Interviewer: The target is the bacterial large ribosomal subunit protein bL21: MFAIIKTGGKQYRAEAGVKLRVEKLEAEPGATVEFDALMLGGEQVVVGAPFVAGAKVVAEVVGHGKGKKVRVAKFKAKVHYRRNRGHRQPYTDILVKEIRA

The starting design is a 94-residue minibinder: SEEEMLREVKKAFLRFFRESGYPLPSFLLKDLEGITKPGDVVLIFRRLLKEPGIDLFDFIIEVDKLYEEEGDPQLETIVTGMEIEYEEFLKANQ

A model of the two together, with the target as the first chain:
């Protein structure tokens, strides 16, 4: 079972035991953060309007950092040239602990 | 409304098969008639991925275009859900 969450304007696949790198959160390393689920996926699929009622994704903040510029969508019809700018984007690593449905 | 969004997605499925020239799977019309909720779209997509000889990547693009035109957040989530299914299917068939 997995969930879709949205944070910092981006959607992520969340699975228990999997680490995600998301847009910077204000919480400190070791803190627990919760997200509403936009979708629960598995044998059945539930898409929220916009959130799946009663569903939460529980994660632990692992740490923060600044990375290199994040690259572009990989869909065949969406190839764009842009000037590369060396931008370090603030991020937070979270460890998904549980998908509470 | 969700009903209108689902009607547009049904049209997108039919348009994709009409324009691609892929043979229409025998189950598709019945599955499309049975759509009552957005999750059904993702389940139909999962079923279609198992059909031999059909590349569904361009269908994801069609629904993403529909999202860009209408702005319905459920369409964004459906697109993400289909991307996940597509990638999981490719991994399972390596």
């Amino acid at each position: 079972m997995f969930a879709i969450i949205k944070t910092g304007g981006k959607q992520y696949r969340a699975e228990a035991g999997v680490k995600l790198r998301v847009e910077k959160l204000e919480a400190e390393p070791g803190a627990t953060v919760e997200f509403d689920a936009l979708m629960l996926g598995g044998e059945q699929v539930v898409v929220g309007a916009p959130f799946v009622a009663g569903a939460k994704v529980v994660a632990e903040v692992v740490g923060h950092g600044k990375g290199k510029k994040v690259r572009v969508a990989k869909f065949k019809a969406k190839v764009h040239y842009r000037r590369n700018r060396g931008h370090r984007q603030p991020y937070t690593d979270i460890l998904v602990k549980e998908i509470r449905a | 409304s969700e009903e209108e969004m689902l009607r547009e997605v049904k049209k997108a499925f039919l348009r994709f098969f009409r324009e691609s020239g892929y043979p229409l799977p025998s189950f598709l019309l019945k599955d499309l008639e049975g759509i009552t909720k957005p999750g059904d779209v993702v389940l139909i997509f999962r079923r279609l991925l198992k059909e031999p000889g059909i590349d569904l990547f361009d269908f994801i693009i069609e629904v993403d275009k529909l999202y860009e035109e209408e702005g319905d957040p459920q369409l964004e989530t459906i697109v993400t859900g289909m991307e996940i299914e597509y990638e999981e299917f490719l991994k399972a068939n390596q």

How does it sit?

Designer: The structures and binding changes described here are computational predictions, not observations. On binder helix 3, Pro38 rests against target Val47, Val42 and Leu43 against target Val45, and Arg46 hydrogen-bonds to the target backbone at Gly42 and Glu43.

On helix 5, Gln74 hydrogen-bonds to the backbone of target Gly48, and Thr77 and Thr80 to target Gln11. Binder Ile84 covers target Phe2, Ile4 and Arg13, while Glu76 and Glu88 form salt bridges with target Lys6 and Arg13, respectively.

Interviewer: The first trial mutates the binder with V42I, beside target Val45, and E69K, which has no lasting contact. What happens?

Designer: The pair is predicted to boost binding and becomes the working design. The larger Ile42 also reaches target Met39, probably burying more nonpolar surface, though the mutations are not separated.

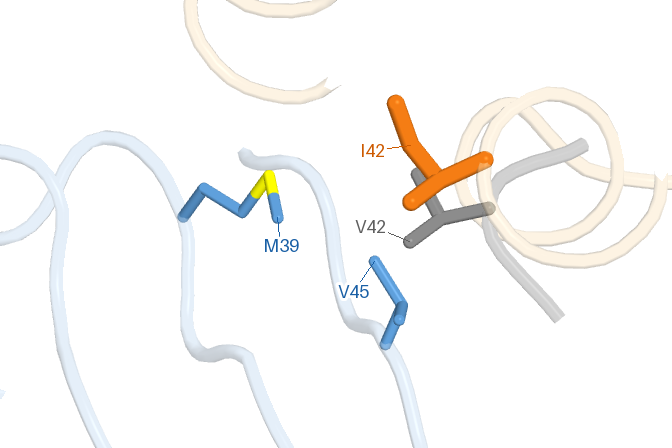
V42I beside target Met39 and Val45, with the old side chain gray, the new one orange and target residues blue. Throughout, dashed lines are the polar contacts of just the one model drawn; some don't hold up in repeat predictions, and the text doesn't count them.

Interviewer: What about I42L at that spot, with I84E over target Phe2, Ile4 and Arg13?

Designer: Predicted binding is far weaker, with no reliable placement of the binder. Burying glutamate against nonpolar residues is probably costly, and leucine's shape may contribute.

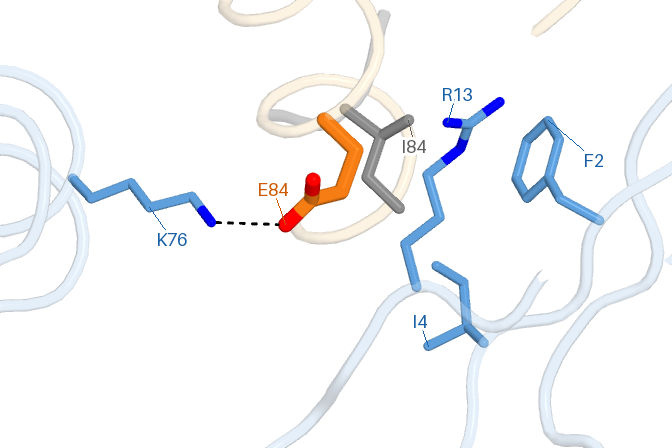
I84E with target Phe2, Ile4 and Arg13.

Interviewer: E76Q changes the partner of target Lys6, and V79Y a residue grazing target Arg83. The result?

Designer: They are predicted to weaken binding. Gln76 still touches target Gln11, but the salt bridge and binder Thr77's hydrogen bond disappear, which may explain the decline.

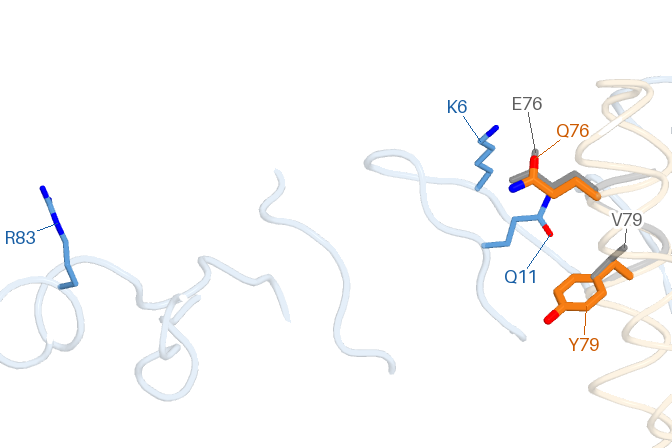
E76Q and V79Y with target Lys6, Gln11 and Arg83.

Interviewer: And R7K, off the interface, with G81A, where glycine skims target Ile4 and Met39?

Designer: That is a poorer predicted binder. Ala81 settles against target Met39 and Lys7 stays free, so the contacts offer no explanation.

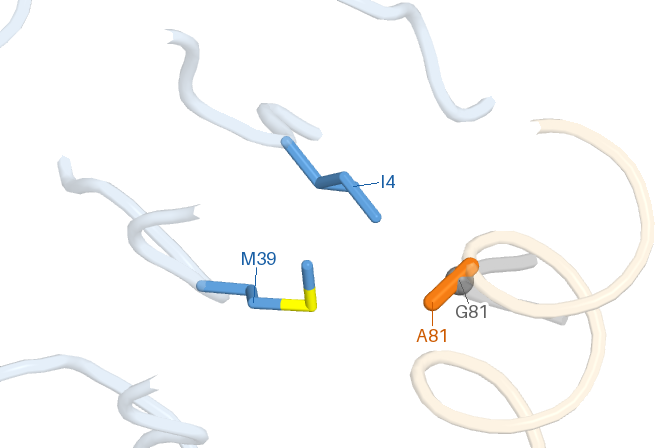
G81A with target Ile4 and Met39.

Interviewer: Binder Thr80 meets target Ile4 and Gln11, while Glu87 brushes target Ala73. How do T80I and E87D fare?

Designer: They are predicted to destabilize the complex greatly, leaving no dependable pose. Isoleucine lacks the hydroxyl that bonded to target Gln11, a plausible cause.

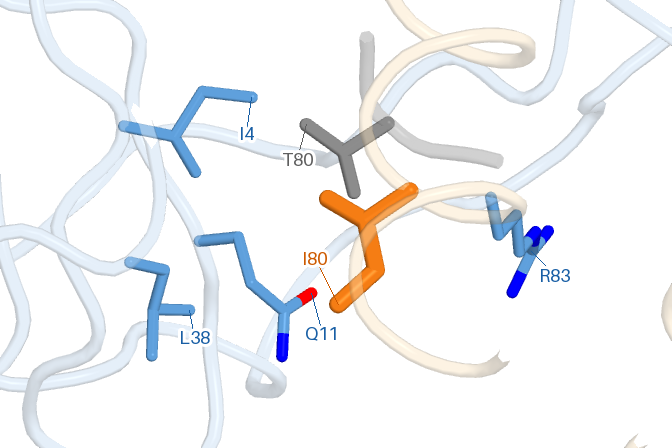
T80I with target Ile4, Gln11 and Leu38.

Interviewer: D64W changes a residue without steady contacts, and Q74W one meeting target Gly48 and Ala49. What follows?

Designer: Predicted binding is much weaker, and the arrangement is uncertain. Tryptophan at 74 may crowd the target loop while sacrificing glutamine's hydrogen bond.

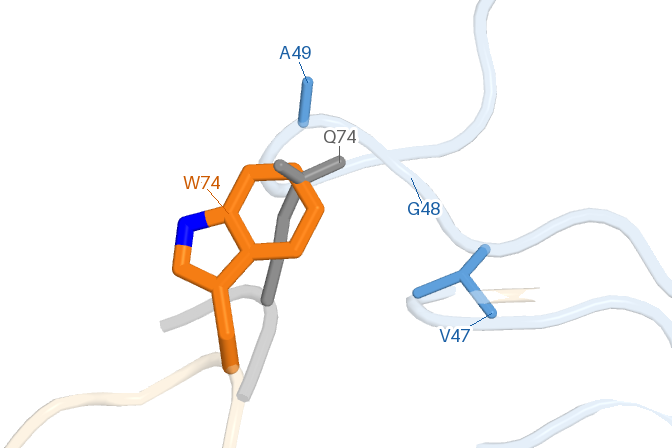
Q74W with target Val47, Gly48 and Ala49.

Interviewer: What of I42L, against target Met39 and Val45, with R46Y, where arginine bonds to target Gly42?

Designer: This is a far poorer predicted binder, with no convincing pose. Tyrosine probably cannot reproduce arginine's bond to the backbone, but Leu42 remains a suspect too.

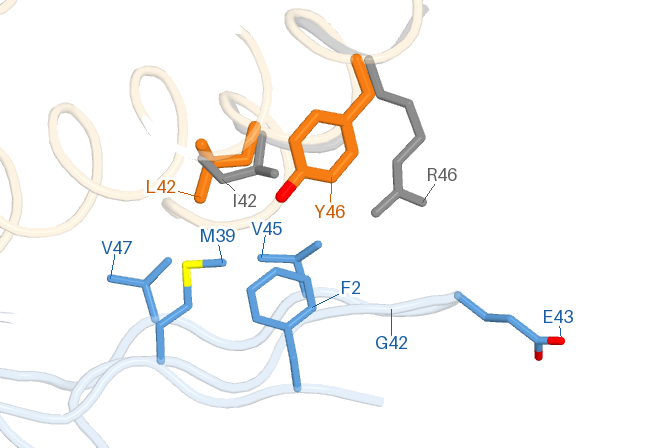
I42L and R46Y with target Met39, Gly42, Glu43 and Val45.

Interviewer: Suppose G81A, near target Ile4 and Met39, comes with Y86R, at a position lacking a steady partner?

Designer: Predicted binding is about unchanged, and the working design stays. Ala81 meets target Met39 while binder Ile42 loses it, perhaps a trade. Binder Thr77's hydrogen bond and Phe57's contact with target Lys78 also go.

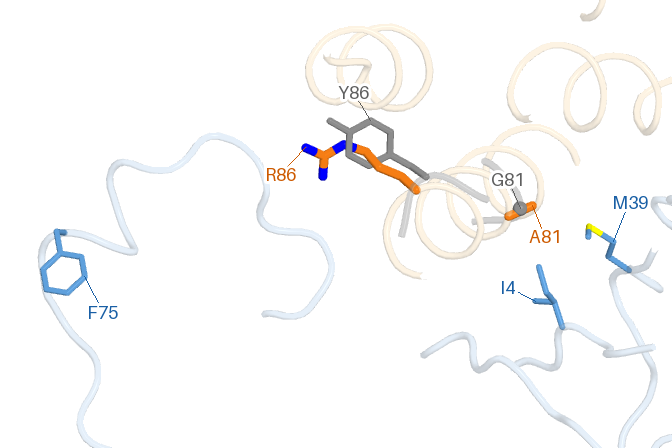
G81A and Y86R with target Ile4, Met39 and Phe75.

Interviewer: And R46Y, at target Gly42, with E87R, at the edge of target Ala73?

Designer: They are predicted to diminish binding sharply, and no trustworthy pose emerges. Tyr46 has now fared badly with different companions, suggesting that the arginine matters.

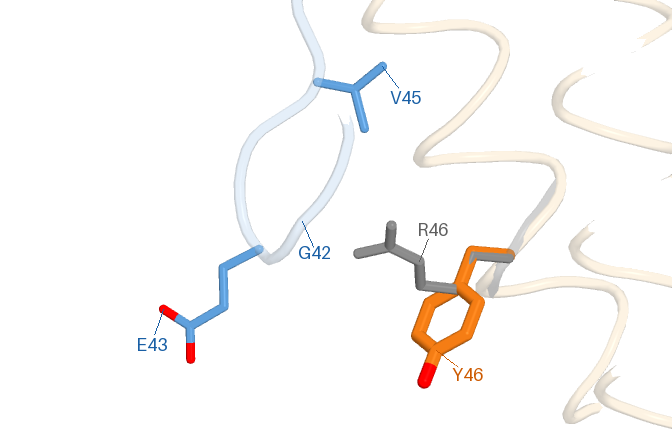
R46Y laid onto the earlier design's pose, with target Gly42, Glu43 and Val45.

Interviewer: On binder helix 4, Phe57 lies against target Lys78 and Val79. What does F57W do alongside M82L, which is out of contact?

Designer: Together they are predicted to strengthen binding, and both are kept. Trp57 lies against target Lys76 and Ala77, and binder Glu83 gains a hydrogen bond to target His80. Leu82 stays uninvolved, so the broader ring is the likelier contributor.

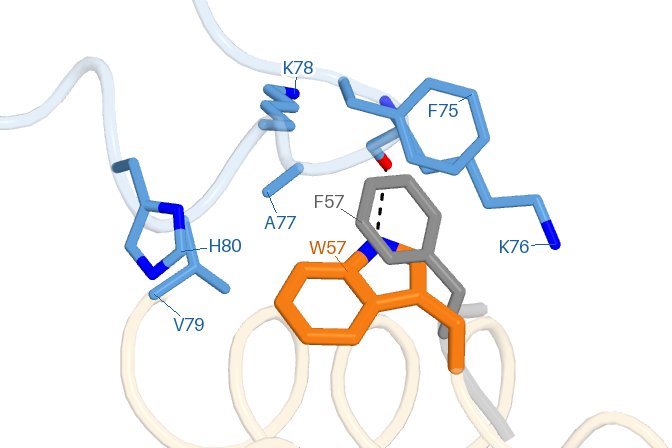
F57W with target Lys76, Ala77, Lys78 and Val79.

Interviewer: P38K changes the proline on target Val47, and W57F the ring on target Lys76 and Ala77. How does that go?

Designer: Predicted binding is far weaker, and the binder shifts. Lys38 keeps target Val47 and bonds to target Gly48, while Phe57 meets target Lys78. Binder Gln74 and Glu83 lose their hydrogen bonds, and Thr77 leaves target Met39. These losses seem to outweigh the new bond.

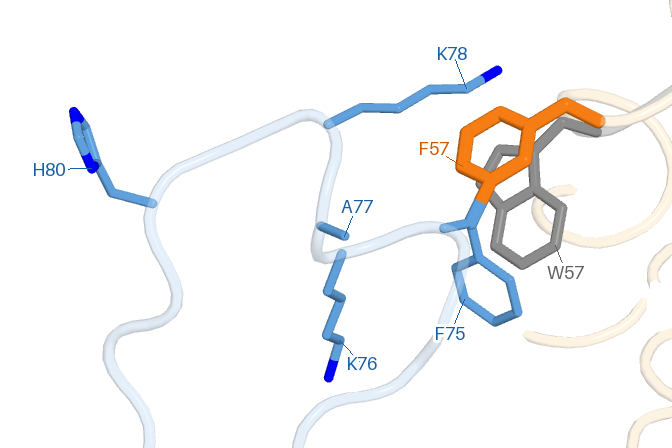
W57F with target Lys76, Ala77 and Lys78.

Interviewer: And P38Q with W57L, starting from those same contacts?

Designer: They are predicted to weaken binding greatly. Gln38 keeps target Val47, but Leu57 has no steady partner. The binder moves, loosening contacts with target Met39, His80 and Arg13. Proline's rigidity, tryptophan's breadth or both may help seat it.

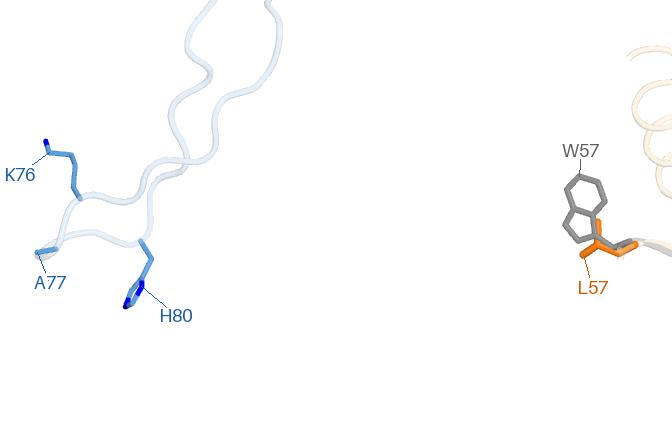
W57L with target Lys76, Ala77 and His80.

Interviewer: Binder Ile42 now touches target Val45, and Ile61 target Lys78. What about I42V with I61Y?

Designer: The pair is predicted to destabilize the complex. Val42 retains its partner, Tyr61 does not, and binder Glu83's hydrogen bond goes as the pose changes. This fits a preference for Ile42 without isolating it.

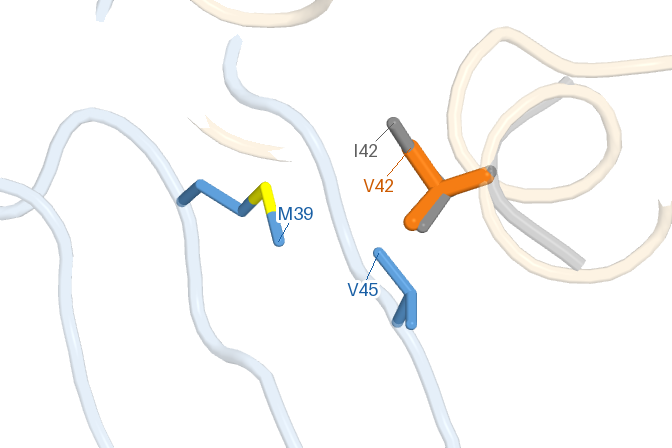
I42V with target Met39 and Val45.

Interviewer: Binder Asp64 now touches target Val79 and forms a salt bridge with target Arg82. What comes of D64K, plus E19K outside the interface?

Designer: Predicted binding is stronger, and both join the working design. Neither lysine holds a target contact, the binder repositions, and its Glu83 loses the bond to target His80. The contacts do not account for this gain.

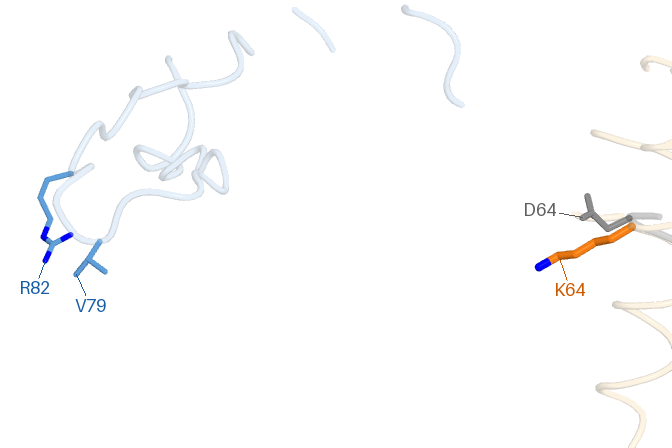
D64K with target Val79 and Arg82.

Interviewer: Binder Gly39 grazes target Val45 and Val47, while Thr77 meets target Gln11, Leu38 and Met39. What do G39V and T77V give?

Designer: A much poorer predicted binder, without a credible pose. Valine resembles threonine in shape but lacks its hydrogen-bonding hydroxyl, and position 39 may have little room for a side chain.

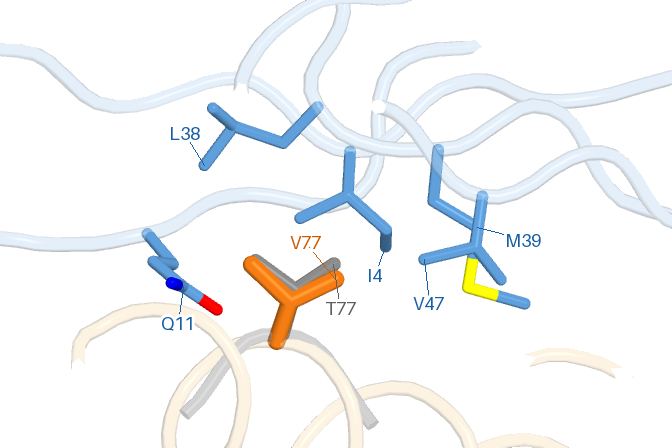
T77V with target Gln11, Leu38 and Met39.

Interviewer: How about G39Y at that glycine, with Q74Y beside target Gly48 and Ala49?

Designer: They are predicted to diminish binding severely, leaving the placement unresolved. The added rings may crowd the target loop.

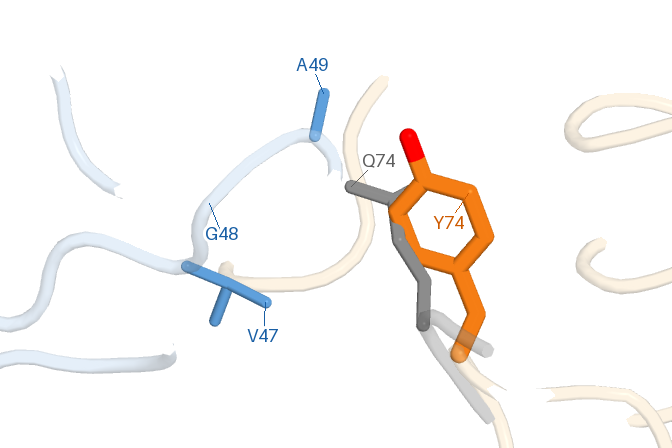
Q74Y with target Val47, Gly48 and Ala49.

Interviewer: Binder Arg46 bonds to target Gly42 and Glu43, and Glu76 pairs with target Lys6. What happens with R46Q and E76S?

Designer: Predicted binding is far weaker. Gln46 holds only target Gly42. Ser76 bonds to target Gln11, while binder Thr77 loses that bond and touches target Val47. Shorter, neutral side chains probably cannot replace the salt bridge and arginine's reach.

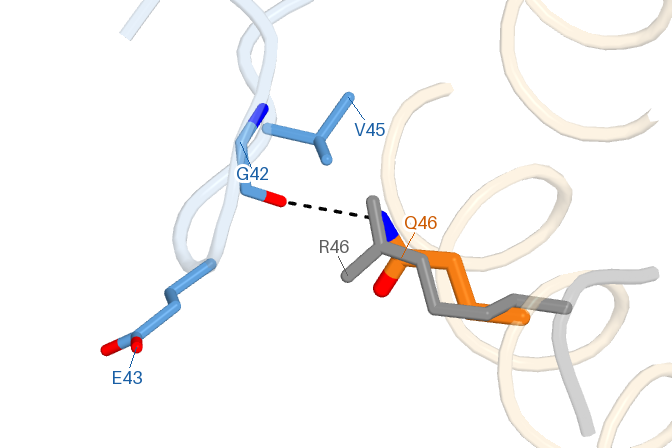
R46Q with target Gly42, Glu43 and Val45.

Interviewer: And P38M, on target Val47, with Q74Y, where glutamine bonds to target Gly48?

Designer: They are predicted to destabilize the complex greatly. Both new residues touch target Val47, and Tyr74 also meets target Ala49, but the backbone hydrogen bond is gone. Nonpolar contact appears a poor substitute.

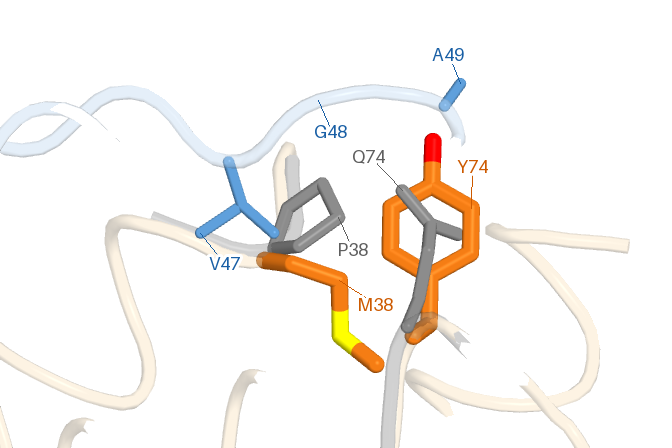
Q74Y and P38M with target Val47, Gly48 and Ala49.

Interviewer: Which design comes out best?

Designer: The one carrying E19K, V42I, F57W, D64K, E69K and M82L. It is a far better predicted binder than the start, with a confidently modelled interface: SEEEMLREVKKAFLRFFRKSGYPLPSFLLKDLEGITKPGDVILIFRRLLKEPGIDLWDFIIEVKKLYEKEGDPQLETIVTGLEIEYEEFLKANQ

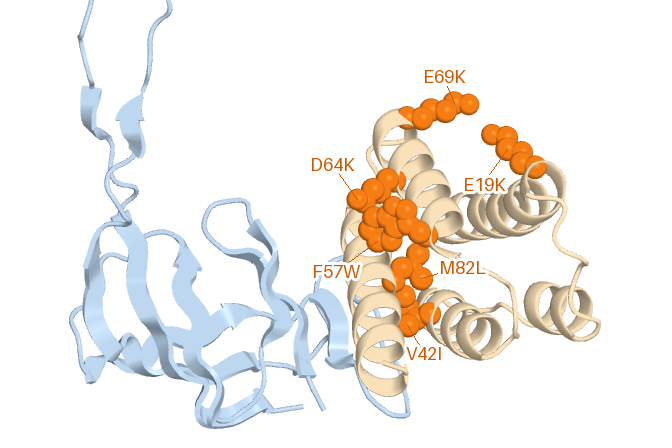
The whole final complex, with the target pale blue, the binder pale orange and side chains that differ from the start as orange spheres.

Interviewer: What does this target want from a binder?

Designer: Mutations came in pairs, so individual preferences are inferred. The predictions favor nonpolar binder residues on the target's nonpolar patches: Pro38, Ile42 and Leu43 around target Met39, Val45 and Val47, and Ile84 over target Phe2 and Ile4.

They also favor well-placed polar groups: binder Arg46 and Gln74 for the target's loop backbone, Thr77 and Thr80 for target Gln11, and Glu76 and Glu88 for target Lys6 and Arg13. Tryptophan looks preferable at binder position 57, although it is not among the final design's main contacts.

They disfavor bulk at binder position 39, charge at 84, aromatic rings at 46 or 74, and giving up Pro38, the threonine hydroxyls or Glu76's charge.